Researcher: How does a nanobody grip a site that mixes hydrocarbon side chains with charged lysines and glutamates, spread over helices and loops? The target is a TfoX N-terminal domain-containing protein from Bacteroidota, and numbering runs sequentially along each chain, without an antibody scheme.

The target sequence: MTKAEEFFIQLTSEIPEVERGKMFGSLCMKTPNGKSAAMFWKDNIVVKLSKELSEEALSLEGTKLFEPMEGKPMKEWVQIPFKHKDKWKKFAIISVASVQILKKKVQGKKKK

The starting nanobody: EVQLVESGGGLVQAGGSLRLSCVASGITLKGSILAWYRQPPGNERDWVATIFNDITAYADSVKGRFTVSRDNAKNTLYLQMNSLEPEDTATYYCWDNKYNIWGQGTLVTVSS

Backbone model:
């Protein structure tokens, strides 16, 4: 277990009402509604941020849009390296609030 | 018996200010991730602001104009809204992540 992974696990315990879970075999923070607010990915945290908060995070060295499939970055999901661990808690907290409304948008599918 | 009740909404002219309150009963707000969201008429609910301990964050559309705060002694979450614009017209909701509970909403109407 890397120091980054240990830090992510400890961080999960510090954030109210998130639970450890897995996404694609990777550790994640699950909200009570079953959404993933953060994922541990190759010694990075991956979180959901607004466009402008994403731009702030992307100014940090090594931070990039999360790209689980080569050439297909996911907008609003940002991968932040462990060297910025002092910012992980704030971004995880924001992501908890951000993902809370995603599953409430099930009606977002349009009728044909 | 657990509830959040928003208040302080109303009609205000553009450029004006309002302070929203969210009073909790049956639960304690201390130690929770707390957030404000808003739902403009006929639109989806959008994130506005989040507070957890000393960590605050804002949607870009409100940054610099809105301030989230809390008073643990009064068990109340606040949203100070300054320099209001017609685009801020919405029903505002508070949310507590620990109990996964929402308030009923308070309507803010900003006239031009």
């Amino acid at each position: 277990m890397t120091k980054a992974e240990e830090f992510f696990i400890q961080l999960t315990s510090e954030i109210p009402e998130v639970e450890r879970g897995k996404m694609f075999g990777s550790l994640c923070m699950k909200t009570p509604n079953g959404k993933s607010a953060a994922m541990f990915w190759k010694d990075n945290i991956v979180v959901k941020l607004s466009k402008e908060l994403s731009e702030e995070a992307l100014s940090l060295e090594g931070t990039k849009l999360f790209e689980p499939m080569e050439g297909k970055p996911m907008k609003e999901w940002v991968q932040i390296p462990f060297k910025h661990k002092d910012k992980w808690k704030k971004f995880a907290i924001i992501s908890v609030a951000s993902v809370q409304i995603l599953k409430k948008k099930v009606q977002g599918k349009k009728k044909k | 018996e657990v509830q959040l009740v928003e208040s302080g909404g109303g009609l205000v002219q553009a450029g004006g200010s309002l302070r929203l309150s969210c009073v909790a009963s049956g639960i304690t707000l201390k130690g929770s991730i707390l957030a404000w969201y808003r739902q403009p008429p006929g639109n989806e609910r959008d994130w506005v602001a989040t507070i957890f301990n000393d960590i605050t964050a804002y949607a870009d559309s409100v940054k610099g104009r809105f301030t989230v705060s809390r008073d643990n002694a009064k068990n109340t979450l606040y949203l100070q809204m300054n320099s209001l614009e017609p685009e801020d017209t919405a029903t505002y909701y508070c949310w507590d992540n620990k109990y996964n509970i929402w308030g009923q909403g308070t309507l803010v109407t900003v006239s031009s």

Modeller: Every structure and outcome here is a prediction, with no binding measurements behind it. The binder's Ile33 and Phe52 start against target Pro16 and Ile93, its CDR3 reaches target Glu17 and Gln100, and its framework residues Tyr37 and Trp102 meet target Ile101.

Researcher: Binder Ile55, in CDR2, rests against target Lys89 and Lys90. How does I55K compare with the starting design?

Modeller: It falls far short in predicted affinity, and no reliable pose emerges. Isoleucine can lie along the hydrocarbon stems of those lysines, whereas another positive charge probably repels them.

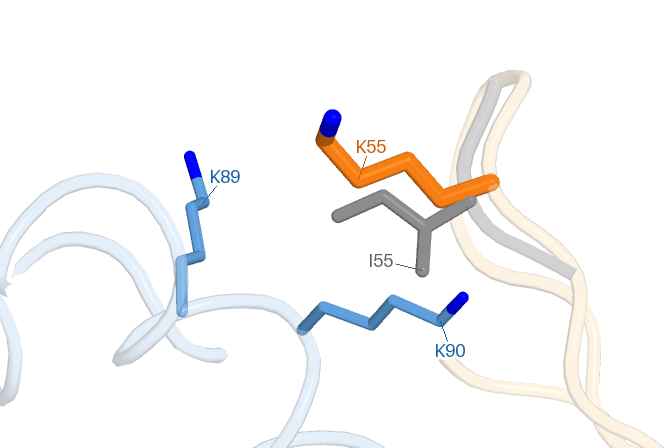
I55K laid onto the earlier pose near Lys89 and Lys90, with the old side chain gray, the new one orange and target residues blue. Throughout, dashed lines are the polar contacts of just the one model drawn; only those that persist from model to model count as bonds in the text.

Researcher: Binder Thr50, in CDR2, only grazes target Ile93 and Ala97. How would you categorise T50D?

Modeller: As strongly affinity-reducing in the prediction, with no dependable placement of the binder. Burying a carboxylate against nonpolar residues would cost it its water without supplying a partner.

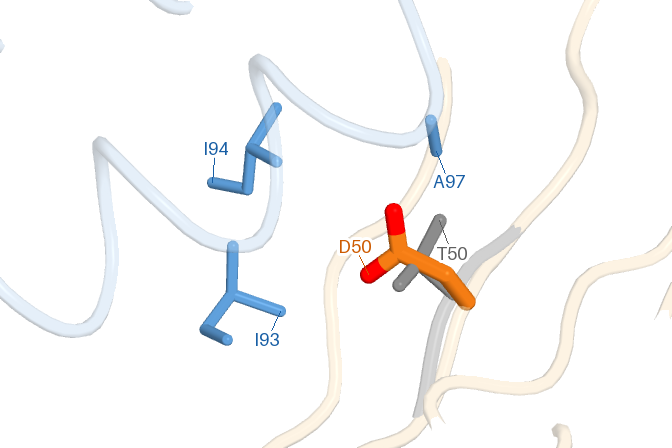
T50D overlaid on the earlier pose, by target Ile93, Ile94 and Ala97.

Researcher: Binder Ile33, in CDR1, sits against target Pro16, Ile93 and Val96. Is binding better with I33R and T50V together?

Modeller: No, it is predicted to be far worse, and the pose is uncertain. Arginine seems ill suited to that nonpolar cluster, though its effect cannot be separated from the valine's.

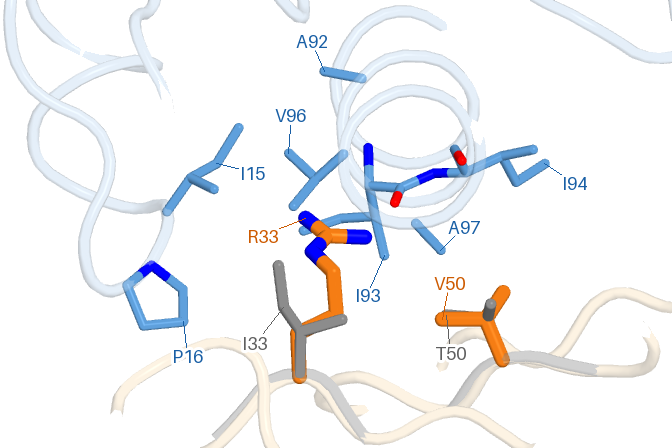
I33R and T50V overlaid on the earlier pose, near target Pro16, Ile93, Val96 and Ala97.

Researcher: Binder Gly31 brushes target Pro16, while binder Phe52 covers Pro16 and Ile93. How does G31R with F52V compare?

Modeller: It falls far below the starting design in computed affinity, without a trustworthy pose. Valine may leave bare the surface that the ring covers, but either edit could contribute.

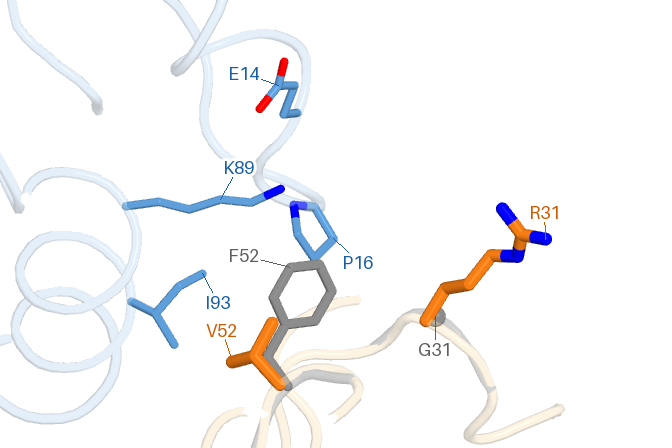
G31R and F52V overlaid on the earlier pose, near target Glu14, Pro16 and Ile93.

Researcher: Binder Asn97, in CDR3, hydrogen-bonds to the backbone of target Pro16. Which category fits N97S?

Modeller: Affinity-enhancing, by prediction, making this the best design so far. The pose shifts, and Ser97 forms a backbone hydrogen bond with target Gln100. Binder Trp95 gains contact with target Ile101 and binder Asn100 bonds to the Gln100 backbone, although binder Tyr37 loses its bond to target Ala97. The smaller side chain may let CDR3 settle against the helix end.

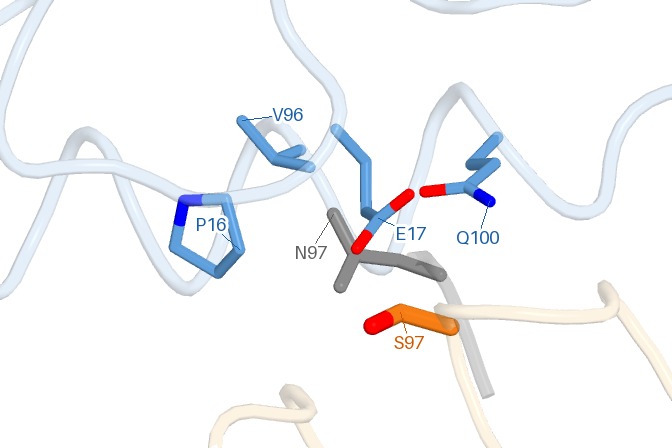
N97S with target Pro16, Glu17, Val96 and Gln100.

Researcher: With Ser97 kept, does I55L plus S97V bind better? These replace the binder residues meeting target Lys89 and Lys90, and Gln100, respectively.

Modeller: No, predicted binding is worse. Leu55 still meets both lysines, while Val97 rests on target Glu17 and Gln100 without the backbone bond. That lost bond could matter, as could leucine's different shape.

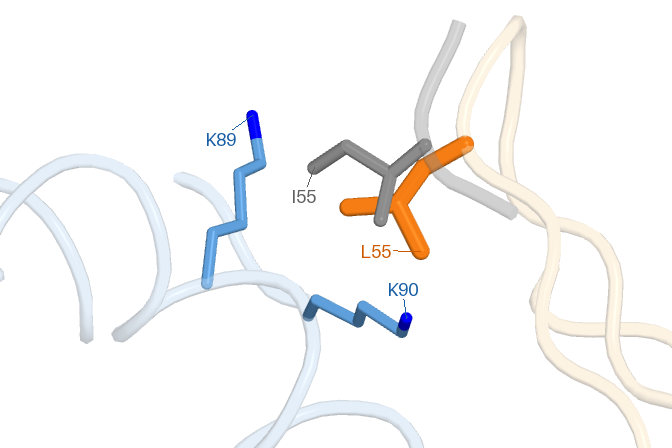
I55L beside target Lys89 and Lys90.

Researcher: How does I55L compare when paired with Y58A? Binder Tyr58 has only a glancing contact with target Leu53.

Modeller: It falls short of the best design so far in modelled affinity. The contacts are essentially unchanged and do not explain the loss. Leucine features in both weaker variants, suggesting a preference for isoleucine, but it never appears alone.

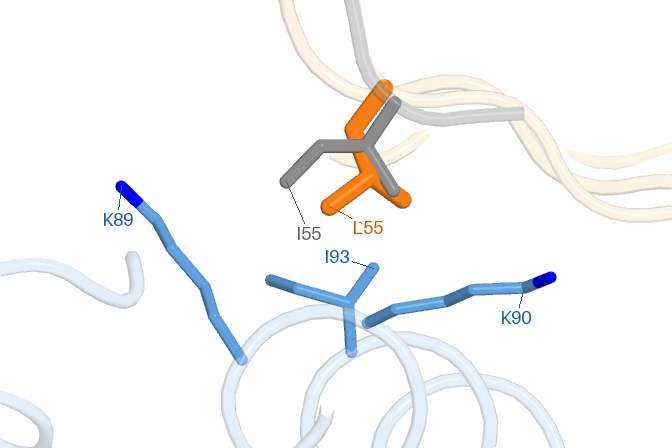
I55L with target Lys89, Lys90 and Ile93.

Researcher: Categorise G31R with S97G. Binder Gly31 skims target Pro16, and binder Ser97 has its backbone bond to target Gln100.

Modeller: Affinity-neutral in the prediction, so neither edit is kept. The pose shifts, and both new residues touch the target only lightly. Bonds to Gln100 disappear, but binder Ile33 gains a backbone bond with target Glu17 and binder Tyr37 regains its bond to target Ala97, perhaps balancing the loss. Arg31 is tolerated here, which casts suspicion on F52V in the earlier pair.

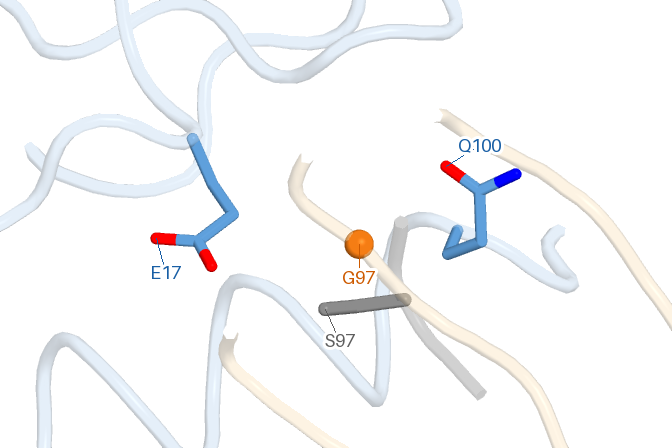
S97G beside target Glu17 and Gln100.

Researcher: Binder Asn53 has no persistent target contact, and binder Trp95 lies against target Ala97, Gln100 and Ile101. Does N53Q with W95V bind better?

Modeller: Yes, it is predicted to, and both edits enter the best design so far. Gln53 grazes target Lys89, and Val95 retains only Ile101. In a shifted pose, binder Tyr37 and Arg45 reach target Lys103, and binder Ser97 hydrogen-bonds to target Glu17. Removing the bulky ring may allow better seating, though neither edit is isolated.

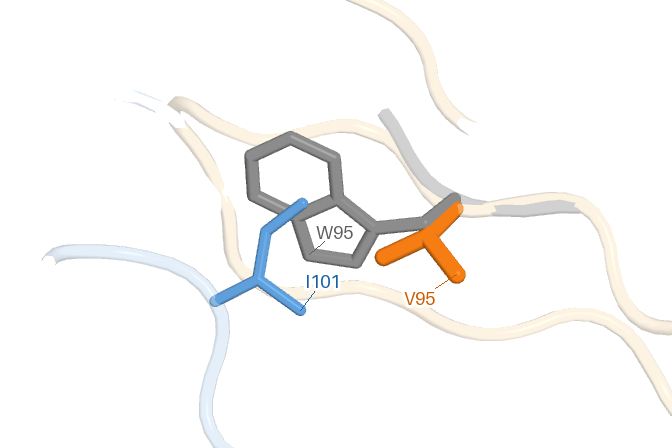
W95V beside target Ile101, with the old binder laid onto the new pose.

Researcher: How does I33S with I55D compare? The first binder isoleucine meets target Pro16, Ile93 and Val96, the second Lys89 and Lys90.

Modeller: It is expected to bind far more weakly, and no convincing pose is found. Aspartate might seem a natural partner for lysines, but any attraction apparently fails to offset removing two nonpolar side chains.

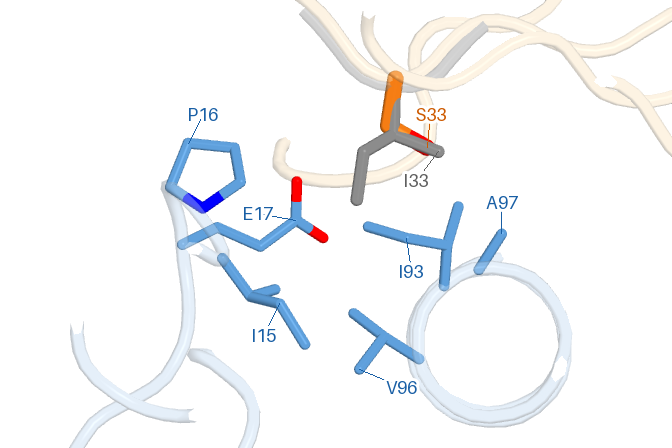
I33S overlaid on the earlier pose, near target Pro16, Ile93 and Val96.

Researcher: Binder Lys98 lies against target Glu17 and makes backbone bonds with it and Gln100. Binder Asn100 touches target Ile101 and Leu102, bonding to the latter's backbone. Categorise K98R with N100H.

Modeller: Strongly affinity-reducing, as modelled. Arg98 and His100 touch Glu17 and Gln100 respectively, but those hydrogen bonds vanish, along with the contacts to target Lys103. Binder Asp60 also nears the like-charged target Glu56. A disrupted CDR3 bonding network is a plausible cause.

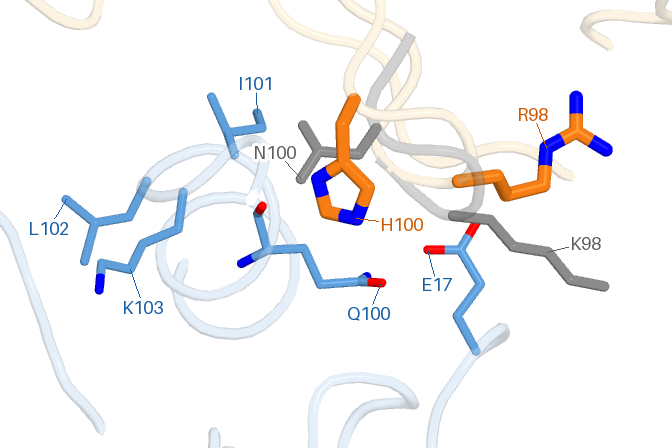
K98R and N100H with target Glu17, Gln100, Ile101, Leu102 and Lys103.

Researcher: Is binding better with K98R alone, at that same contact with target Glu17 and Gln100?

Modeller: No, it is predicted to be about the same, and Lys98 stays. Arginine preserves the positive charge and the backbone bond with Glu17, while other contacts rearrange. The previous loss therefore probably comes from N100H, alone or in combination.

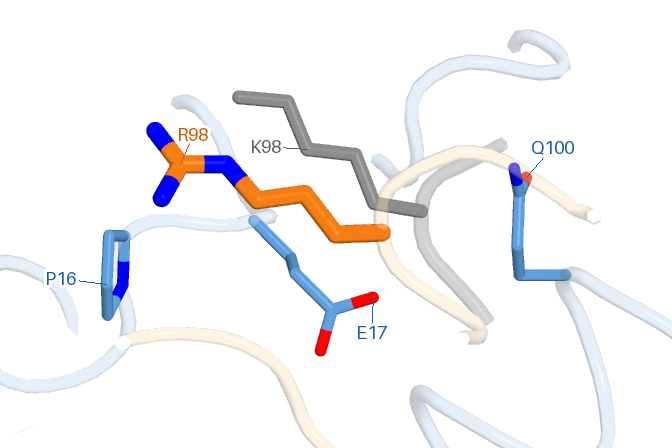
K98R with target Pro16, Glu17 and Gln100.

Researcher: Binder Thr50 lightly touches target Ile93 and Ala97, and binder Val95 rests on target Ile101. How does T50V with V95I compare?

Modeller: It falls far short in predicted affinity. Val50 still makes only light contact and Ile95 still meets Ile101, but the pose shifts, losing the Lys103 contacts and that of binder Ile33 with target Pro16. Extra bulk at 95 may unseat the binder, though valine at 50 could also be responsible.

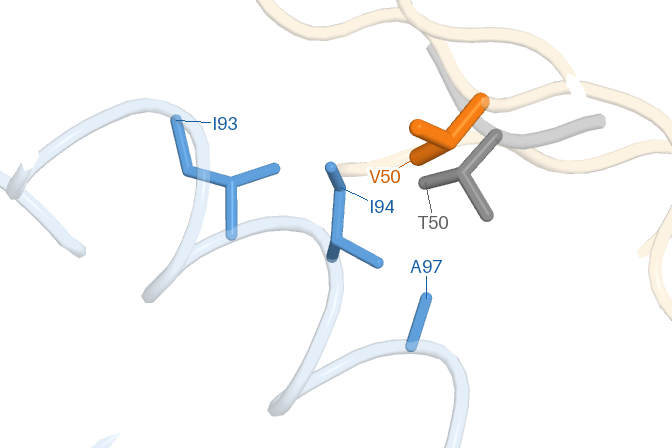
T50V beside target Ile93, Ile94 and Ala97.

Researcher: Categorise L34N with S97N. Binder Leu34 has no lasting target contact, while binder Ser97 bonds with target Glu17 and Gln100 and touches Ala97 and Ile101.

Modeller: Strongly affinity-reducing in the prediction. Asn97 meets Ala97 and Gln100 without either bond, and Asn34 makes no steady contact. This fits the earlier preference for serine, although position 34 usually faces a nanobody's core, where asparagine could disturb the fold.

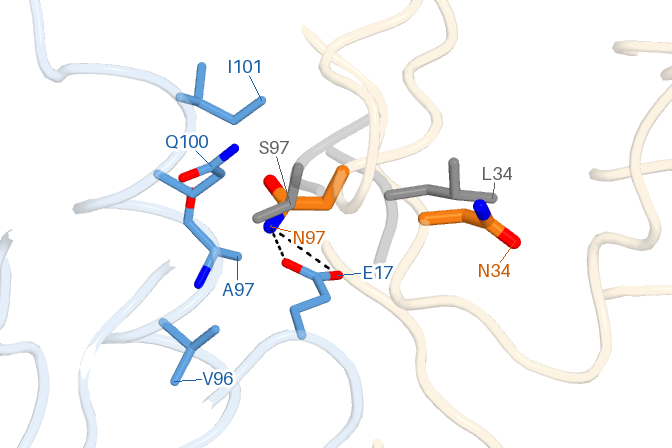
L34N and S97N with target Glu17, Ala97, Gln100 and Ile101.

Researcher: Does V95K with K98W bind better? Binder Val95 contacts target Ile101, and binder Lys98 engages target Glu17 and Gln100.

Modeller: No, computed binding is far worse, with no credible pose. One edit puts charge against a nonpolar residue and the other replaces charge beside a glutamate with a large ring, so either could be costly.

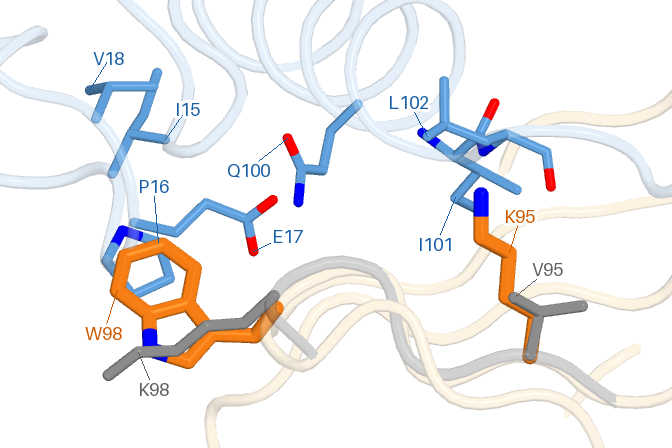
V95K and K98W overlaid on the earlier pose, near target Glu17, Gln100 and Ile101.

Researcher: How does T50K with F52Y compare? Binder Thr50 skims target Ile93 and Ala97, and binder Phe52 covers target Pro16 and Ile93.

Modeller: It is predicted to fall far short. Tyr52 keeps the ring's contacts, and Lys50 bonds to the backbones of target Ala97 and Gln100. However, the pose shifts, separating binder Ile33 from target Ile93 and binder Tyr37 from target Ile101 and Lys103. The new bonds probably do not repay the lost packing and a sheltered charge.

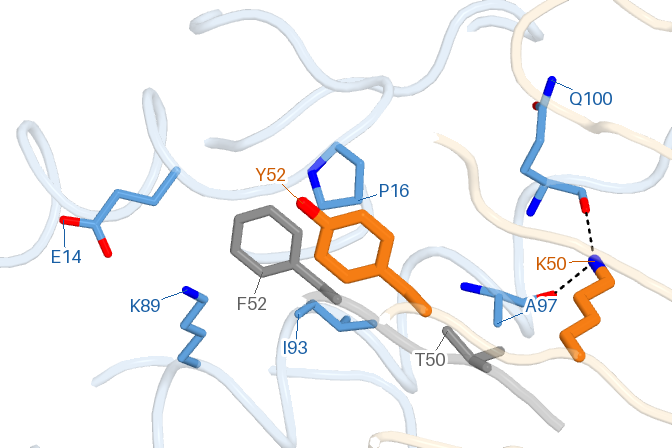
T50K and F52Y with target Pro16, Ile93, Ala97 and Gln100.

Researcher: Categorise G31Y with T50I. Binder Gly31 brushes target Pro16, and binder Thr50 has those faint contacts with target Ile93 and Ala97.

Modeller: Affinity-enhancing, as predicted, and both edits join the best design so far. Tyr31 still only brushes Pro16, whereas Ile50 fits against target Ile94 and Ala97. Isoleucine may fill space that threonine and valine cannot, though the edits are not separated. The gain comes despite binder Asp60 nearing target Glu52 and binder Arg45 losing its bond with target Lys103.

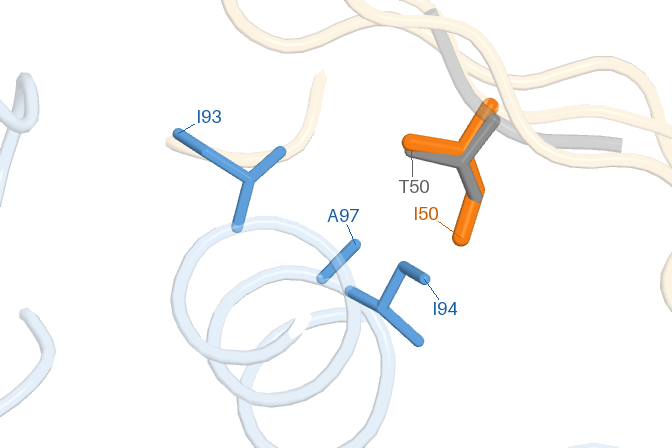
T50I with target Ile93, Ile94 and Ala97.

Researcher: Is binding better with I50P and S97E? Binder Ile50 meets target Ile94 and Ala97, while binder Ser97 bonds with target Glu17 and Gln100.

Modeller: No, it is expected to be far worse, and the pose is unresolved. Proline could distort the binder's strand, and glutamate could repel Glu17.

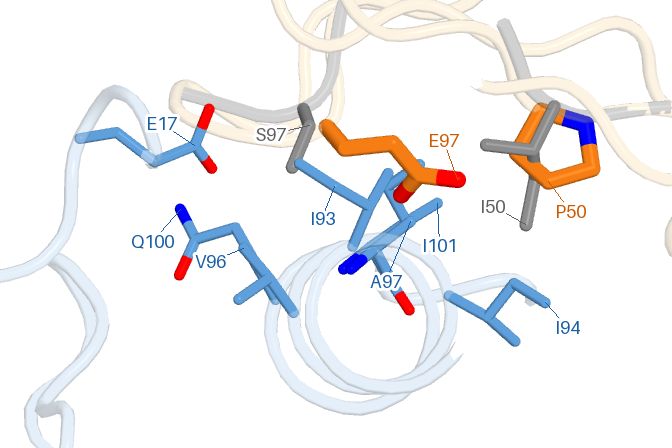
I50P and S97E overlaid on the earlier pose, near target Glu17, Ile94, Ala97 and Gln100.

Researcher: How does Y31W with F52R compare? Binder Tyr31 grazes target Pro16, and binder Phe52 lies over Pro16 and Ile93.

Modeller: It falls far short in predicted affinity, with no reliable pose. Since position 31 accommodates quite different residues, replacing the nonpolar ring at 52 with a charge is the likelier cause.

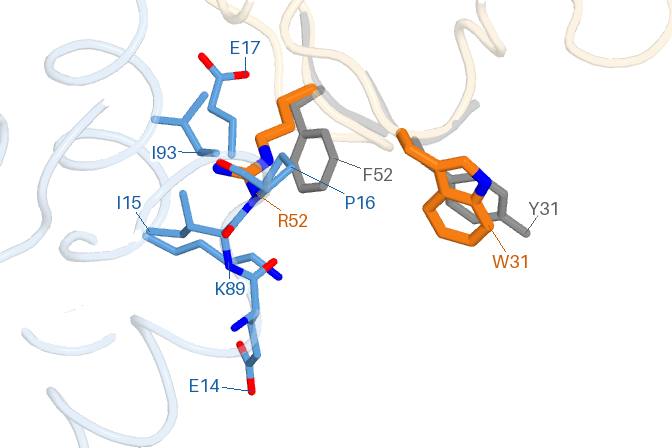
Y31W and F52R overlaid on the earlier pose, near target Glu14, Pro16 and Ile93.

Researcher: Which design is best overall?

Modeller: The one carrying G31Y, T50I, N53Q, W95V and N97S. It is predicted to bind far better than the start, with a confidently modelled interface.

Its sequence: EVQLVESGGGLVQAGGSLRLSCVASGITLKYSILAWYRQPPGNERDWVAIIFQDITAYADSVKGRFTVSRDNAKNTLYLQMNSLEPEDTATYYCVDSKYNIWGQGTLVTVSS

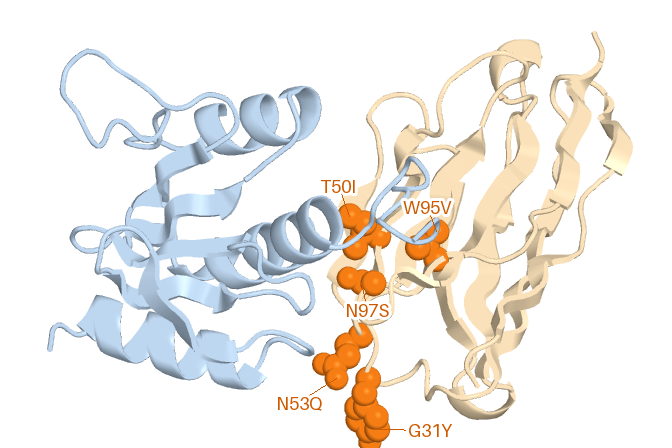
The whole final complex, with the target pale blue, the binder pale orange and side chains that differ from the start as orange spheres.

Researcher: What does this target want from a binder?

Modeller: The predictions favor nonpolar cover for target Pro16, Ile93, Ile94, Val96 and Ala97, supplied by binder Ile33, Ile50 and Phe52, with binder Ile55 along target Lys89 and Lys90. Binder Tyr37, Trp102 and a compact Val95 gather around target Ile101.

In CDR3 they favor a small serine at 97 and lysine or arginine at 98 facing target Glu17, with Asn100 bonding to the backbone of target Leu102. Position 31 appears permissive.

They disfavor charge at binder positions 33, 50, 52, 55 and 95, and larger residues at 95, 97 and 100, although much of that evidence comes from paired edits. Nonpolar character alone does not ensure a predicted gain, and neither does an extra hydrogen bond: the favored side chains also fit without displacing the contacts around them.